A phenylalanine on a strand of the target, a bacterial nuclear transport factor 2 family protein, offers its aromatic ring to both a loop and the first helix of a 63-residue minibinder.

Target sequence: MPENNNPNEIQILKALSAAWDQTLASNDAEAIDRFMADDWAIVSEHGAMTKEKFLAMVASGDLTHETFKGEIISVRQYGEVAVLSGRVKNNGHYKSQPFSSDEWTTDVFVKRNGTWLCVHSHITAVKPA

Starting binder sequence: NKKQKLPISALPAYFIVEAAERKVRKRAAEKGLDLSEEEIQALTQELAKKVQDQLQKDFEAQQ

Modelled complex:
């Protein structure tokens, strides 16, 4: 399907992405859950992780983010599918190990029952110049 | 000049810590050691830190 951007849908998707970023910094698994499809997964060079595992880590406190700031680079809509490219900087801890990241992100949203939900995310590290 | 830092995100941190824990538990079982959960976590964090430090050294060598 060719790209077919609806300006209203683009603004909705940008707002959803920004709101999702805020919930990631809140460490509130129920709030984060609302943006994600049940079949969401994230992939990086280190492997893949399901929504269930990701949210369990947040709920248990094993994973925390102290900061989470995203910038949207582009939003491309293909009917009821949208691809958001962005850059995210964050700081957090996993089981007491600190992390600090700067990542290129791709988030795929699908409109289900009138609601956009993220079904897949991919991240790669931003290389220093 | 200051060294550039390897960015470590939530996913790499998760995989590093979980692999370290599996290794600590495997070595304890092989040696017949009955370690507490606190002892397992302390050894895991020590190993995870060593792994992160080695990744940083490898990254700096490629600069």
């Amino acid at each position: 399907m060719p790209e077919n951007n609806n300006p209203n849908e683009i603004q909705i998707l940008k707002a959803l992405s920004a709101a999702w970023d805020q919930t990631l910094a809140s460490n509130d698994a129920e709030a984060i859950d609302r943006f994600m499809a049940d079949d969401w997964a994230i992939v990086s060079e280190h492997g893949a992780m399901t929504k269930e595992k990701f949210l369990a880590m947040v709920a248990s406190g094993d994973l925390t983010h102290e900061t989470f700031k995203g910038e949207i680079i582009s939003v491309r809509q293909y009917g009821e599918v949208a691809v958001l490219s962005g850059r995210v900087k964050n700081n957090g801890h996993y089981k007491s190990q600190p992390f600090s990241s700067d990542e290129w992100t791709t988030d795929v949203f699908v409109k289900r029952n009138g609601t956009w939900l993220c079904v897949h995310s991919h991240i790669t590290a931003v290389k220093p110049a | 000049n200051k060294k550039q830092k390897l960015p470590i995100s939530a996913l790499p941190a998760y995989f590093i810590v979980e692999a370290a824990e599996r290794k600590v538990r495997k070595r304890a079982a092989e040696k017949g050691l009955d370690l507490s959960e606190e002892e397992i976590q302390a050894l895991t964090q020590e190993l995870a830190k060593k792994v992160q430090d080695q990744l940083q050294k490898d990254f700096e060598a490629q600069q």

That ring is F99, and it shares the target site with Y94, K95 and a loop carrying E45 and H46. All structures and binding changes here are computed from modelled interfaces rather than measured. Each candidate edits the best binder so far, called the parent sequence.

## Candidate 1

What does S to V at position 9 do?

It is predicted to be harmful. The loop serine hydrogen-bonds to target E103, which valine's side chain cannot do. That may explain the loss, though the candidate cannot be placed reliably.

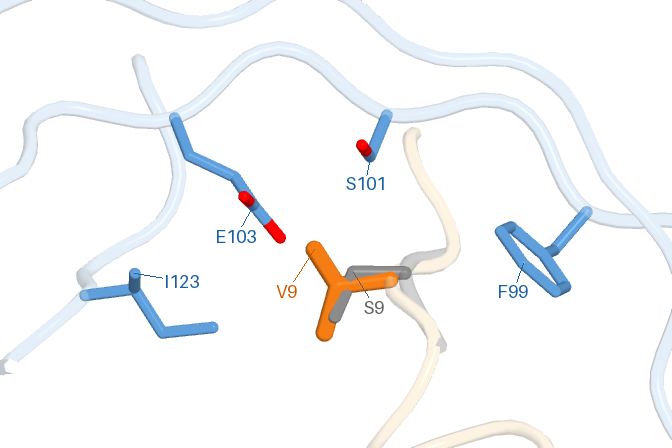
S to V at position 9, with the old side chain gray, the new one orange and target F99, S101, E103 and I123 blue. Throughout, dashed lines are the polar contacts of just the one model drawn; the discussion ignores those that don't recur across predictions.

## Candidate 2

How do S to Q at position 9, A to R at 13, E to K at 21 and F to K at 59 fare?

A much weaker binder is expected. The original residues meet target E103, F99, K95 and P128, respectively. The new pose is uncertain, but arginine may crowd F99, and lysine at 21 could turn a salt bridge into repulsion.

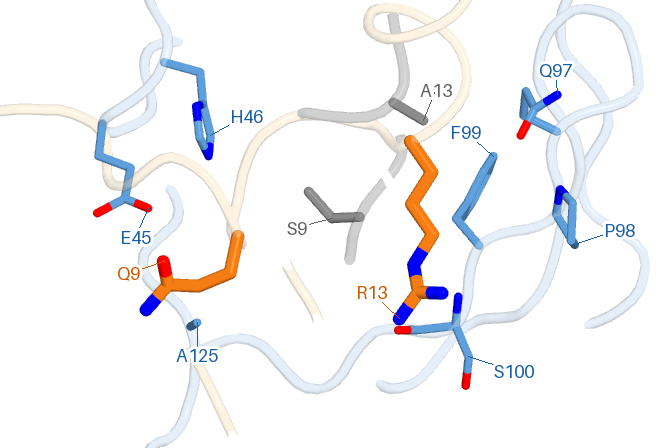
S to Q at position 9 and A to R at 13, overlaid on the parent's pose near target H46 and F99.

## Candidate 3

Does K to P at position 2 matter?

The edit is predicted to be harmless, but brings no gain and is not kept. Neither residue at this loop position holds a lasting contact with the target.

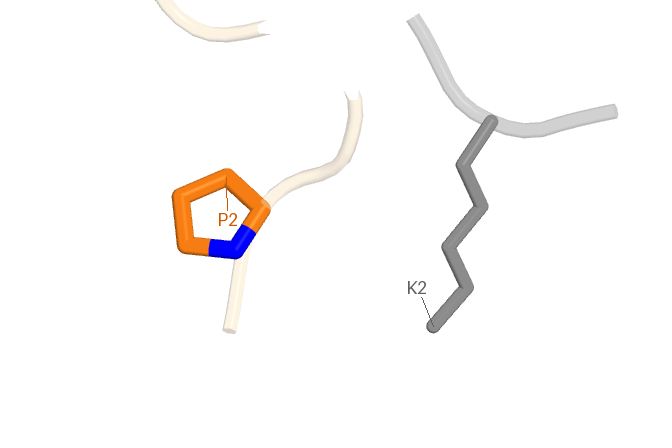
K to P at position 2, with no target residue close enough to draw.

## Candidate 4

What follows from A to L at position 10, L to Q at 11, F to Q at 15 and E to V at 18?

Together they are predicted to be very harmful. In the parent sequence, these first-helix positions pack against target F99, I42 and H46 and form a salt bridge with K95. No dependable pose emerges, so lost hydrophobic packing and charge pairing are only plausible causes.

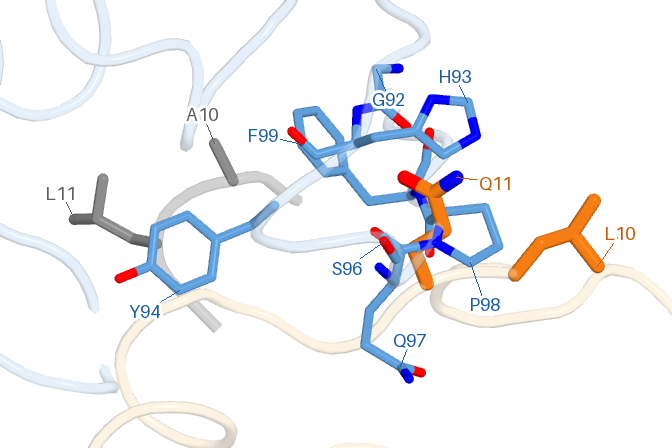
L to Q at position 11 and A to L at 10, overlaid on the parent's pose near target Y94 and F99.

## Candidate 5

What about L to Y at position 11, F to Y at 15, E to Q at 18 and K to Q at 49?

This candidate is expected to be a much weaker binder. Tyrosine may fit poorly where leucine meets target I42 and S44, and glutamine at 18 lacks the charge to pair with target K95. With the pose unresolved, neither idea can be checked.

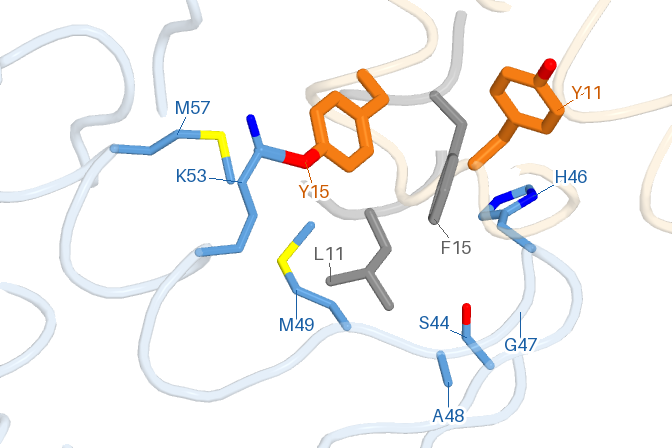
F to Y at position 15 and L to Y at 11, near target S44, H46 and M49.

## Candidate 6

How does the binder respond to P to H at position 7, A to L at 13, Y to F at 14 and V to L at 17?

Weaker binding is expected. The leucines add bulk where smaller residues already reach target F99, Y94 and Q97, and position 14 loses its hydroxyl. Crowding is possible, but the new contacts are uncertain.

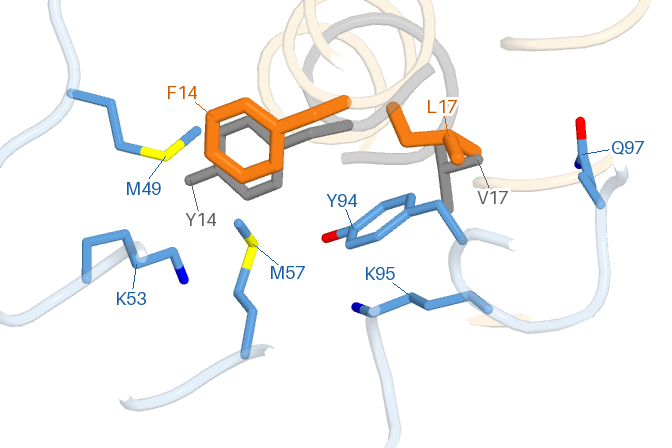
Y to F at position 14 and V to L at 17, near target M49, M57 and Y94.

## Candidate 7

What is the effect of P to D at position 12?

The result is expected to be a much stronger binder, and it becomes the parent sequence. Proline rests against target H46, whereas aspartate hydrogen-bonds to it. Elsewhere, binder Q52 gains a hydrogen bond to the target's P98 backbone, while binder S9 loses its bond to target E103 and binder F15 leaves target G47. The new bonds seem to outweigh both these losses and the nearby negative charge of target E45.

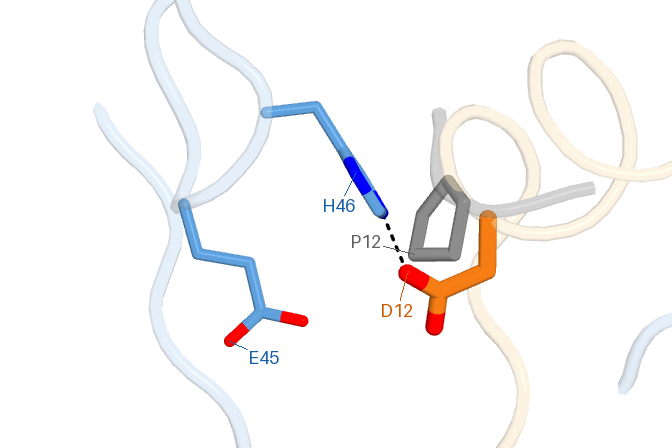
P to D at position 12, beside target E45 and H46.

## Candidate 8

How does A to Y at position 13 turn out?

It is predicted to be very harmful. Alanine's methyl group sits against target F99, probably leaving little room for a ring, although the model gives no trustworthy placement.

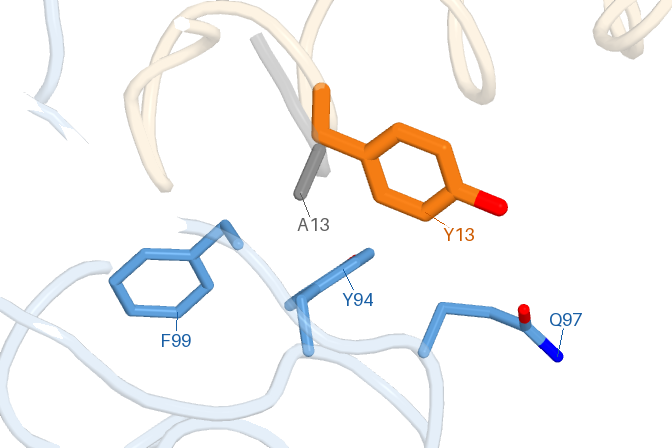
A to Y at position 13, with target Y94, Q97 and F99.

## Candidate 9

What comes of P to K at position 7, I to L at 8, E to D at 21 and Q to V at 52?

The set is predicted to be helpful, and all four edits enter the parent sequence. Binder position 8 keeps its backbone hydrogen bond with target S100, and binder Q45 trades bonds to target K95 and Q97 for one to S96. Yet positions 7 and 8 stop packing against target P128 and F99, and position 52 loses its hydrogen bond. The contacts do not readily explain the gain.

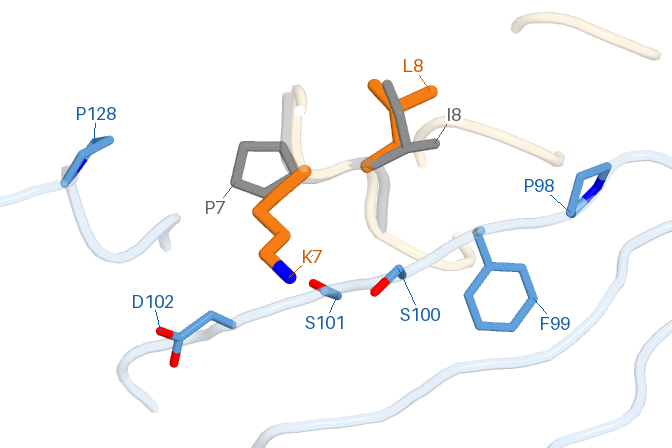
I to L at position 8 and P to K at 7, near target F99, S100 and P128.

## Candidate 10

Does L to F at position 8 make a difference?

Binding is expected to stay about level, so leucine remains. Phenylalanine adds packing against target P98 and F99 and preserves the backbone bond with S100. Extra contact does not always improve a prediction.

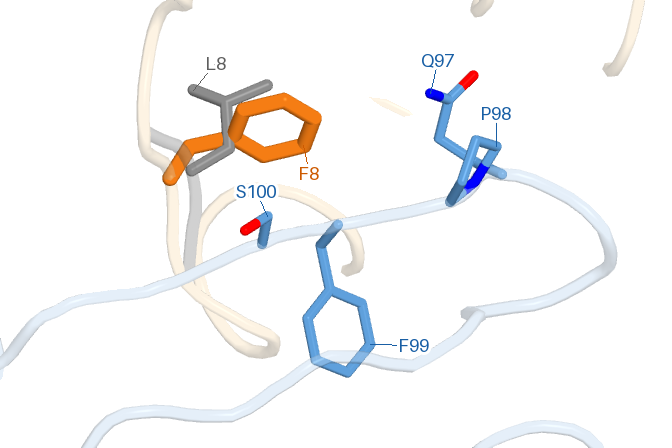
L to F at position 8, alongside target P98, F99 and S100.

## Candidate 11

Where do A to V at position 13, V to A at 17, E to K at 18 and A to Y at 48 lead?

They are predicted to be very harmful. Binder V13 and Y48 gain packing against target Q97, but binder A17 only grazes target Y94. Position 18 loses its hydrogen bond to target Y94 and its salt bridge with K95, a likely contributor that is not isolated here.

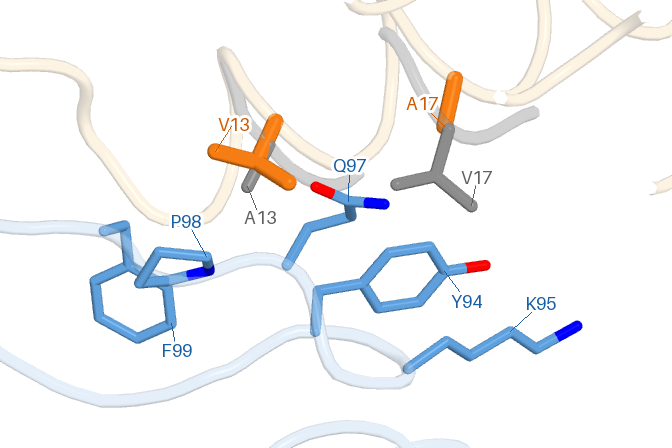
A to V at position 13 and V to A at 17, near target Y94, Q97 and F99.

## Candidate 12

What happens with A to K at position 13?

A weaker binder is expected. Lysine hydrogen-bonds to the target's P98 backbone but gives up alanine's packing against F99. Binder V17 and E18 also lose packing against target K95 and Y94, suggesting that the longer side chain unsettles the helix's fit.

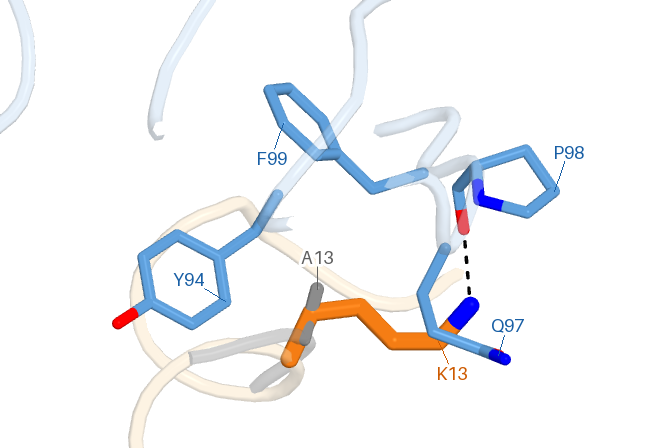
A to K at position 13, with target Y94, P98 and F99.

## Candidate 13

How does Y to R at position 14 compare?

This edit is predicted to be harmless, though it is not adopted. Like tyrosine, arginine lies against target M49, M57 and Y94. Its long hydrocarbon stem may stand in for the ring, despite the like charge of target K53 nearby.

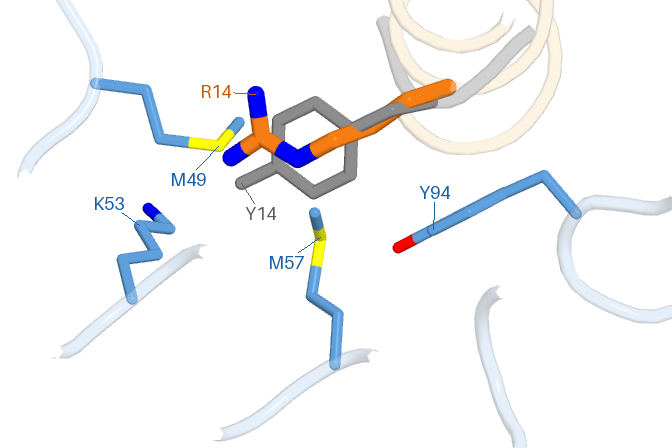
Y to R at position 14, among target M49, K53, M57 and Y94.

## Candidate 14

What does A to Y at position 13 do in the current parent sequence?

Again, a much weaker binder is expected. Tyrosine contacts target Y94, Q97 and F99 and hydrogen-bonds to the P98 backbone. However, binder L11 loses target M49 and I123, and binder E18 no longer packs against target Y94. Accommodating the ring apparently costs contacts elsewhere along the helix.

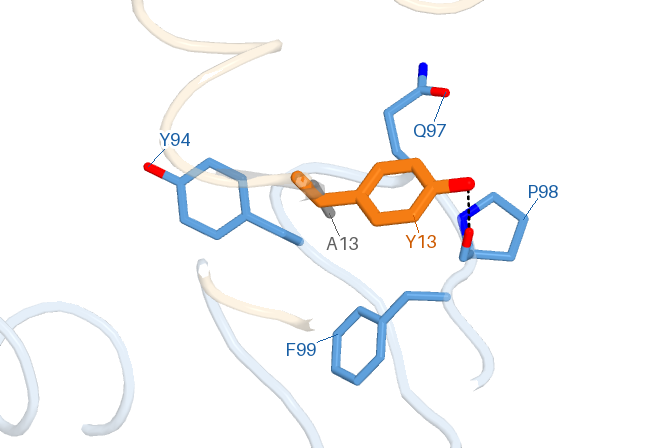
A to Y at position 13, with target Y94, Q97, P98 and F99.

## Candidate 15

What if K to P at position 7 restores the starting residue?

Little change is predicted, and lysine stays. Either residue only brushes target S100 and S101, and binder L8 gains packing against target F99 without evident benefit.

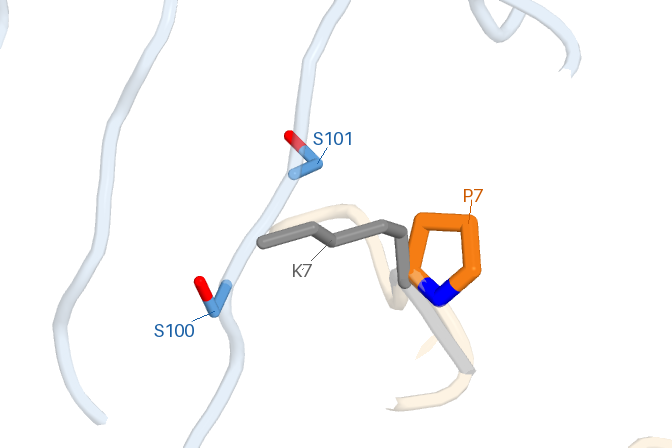
K to P at position 7, beside target S100 and S101.

## Candidate 16

How do K to R at position 7, L to I at 8, D to L at 12 and K to A at 23 perform?

The combination is predicted to be very harmful. Binder R7 packs against target S100 and S101, position 8 keeps its backbone bond, and position 23 has no stable contact either way. Binder L12 touches target H46 but cannot hydrogen-bond through its side chain, which candidate 7 suggests is the main cost.

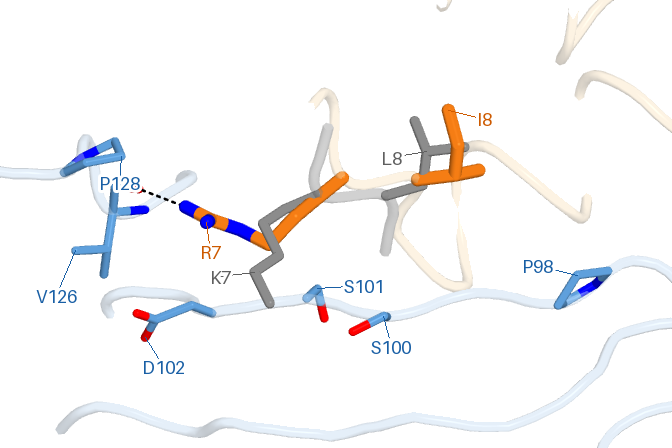
K to R at position 7 and L to I at 8, near target P98, S100 and S101.

## Candidate 17

What results from S to A at position 9, L to I at 11, E to D at 18 and V to T at 52?

This is expected to be a much weaker binder. Aspartate keeps the charge at 18 but loses target Y94 and K95, probably because it is shorter. Position 11 exchanges target I42 and I123 for S44. Either shift could matter, and a new hydrogen bond from binder T52 to target Q97 does not compensate.

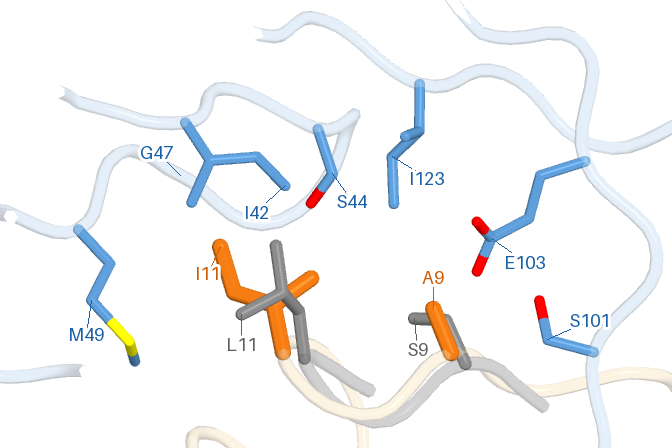
L to I at position 11 and S to A at 9, near target I42, S44, E103 and I123.

## Candidate 18

What do L to A at position 8, Y to W at 14, E to Q at 18 and A to V at 48 bring?

They are predicted to be very harmful. Alanine keeps the backbone bond, tryptophan retains tyrosine's partners and valine packs against target Q97. The trouble may lie with binder Q18, which only skims target Y94 and K95, or with binder L11 losing target M49 and I123.

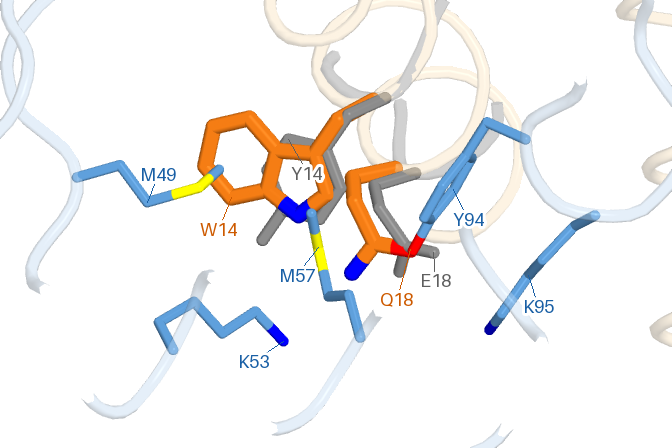
Y to W at position 14 and E to Q at 18, near target M57, Y94 and K95.

## The resulting binder

Candidate 9 is the best overall and is expected to be a much stronger binder than the start. It carries P to K at position 7, I to L at 8, P to D at 12, E to D at 21 and Q to V at 52.

Final binder sequence: NKKQKLKLSALDAYFIVEAADRKVRKRAAEKGLDLSEEEIQALTQELAKKVVDQLQKDFEAQQ

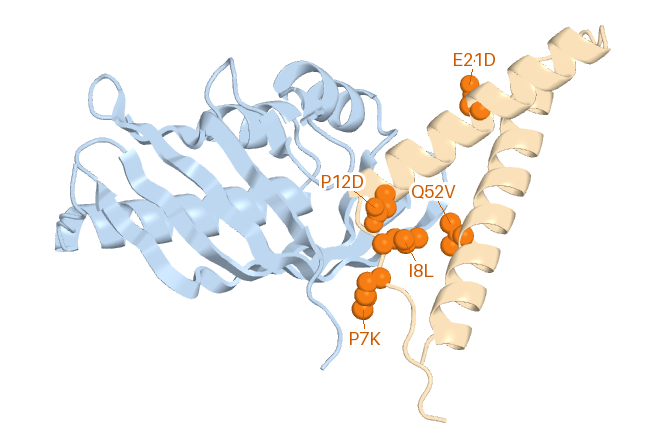
The whole final complex, with the target pale blue, the binder pale orange and side chains that differ from the start as orange spheres.

## What the target wants

The predictions favor an interface carried by the binder's first helix, with the backbone at loop position 8 bonded to target S100. Single edits give the clearest advice: aspartate at 12 to hydrogen-bond with target H46, and a small alanine at 13 against target F99.

They also appear to favor leucine at 11 against target I42, M49 and I123, and glutamate at 18, with the length and charge to engage target Y94 and K95, although neither position is edited alone. Position 14 accepts tyrosine or arginine across the target's methionines, and positions 7 and 8 allow some variety. The changes to avoid are added bulk at 13 and, more tentatively, a nonpolar residue at 12, a reshaped side chain at 11, or a shorter, neutral or positive one at 18.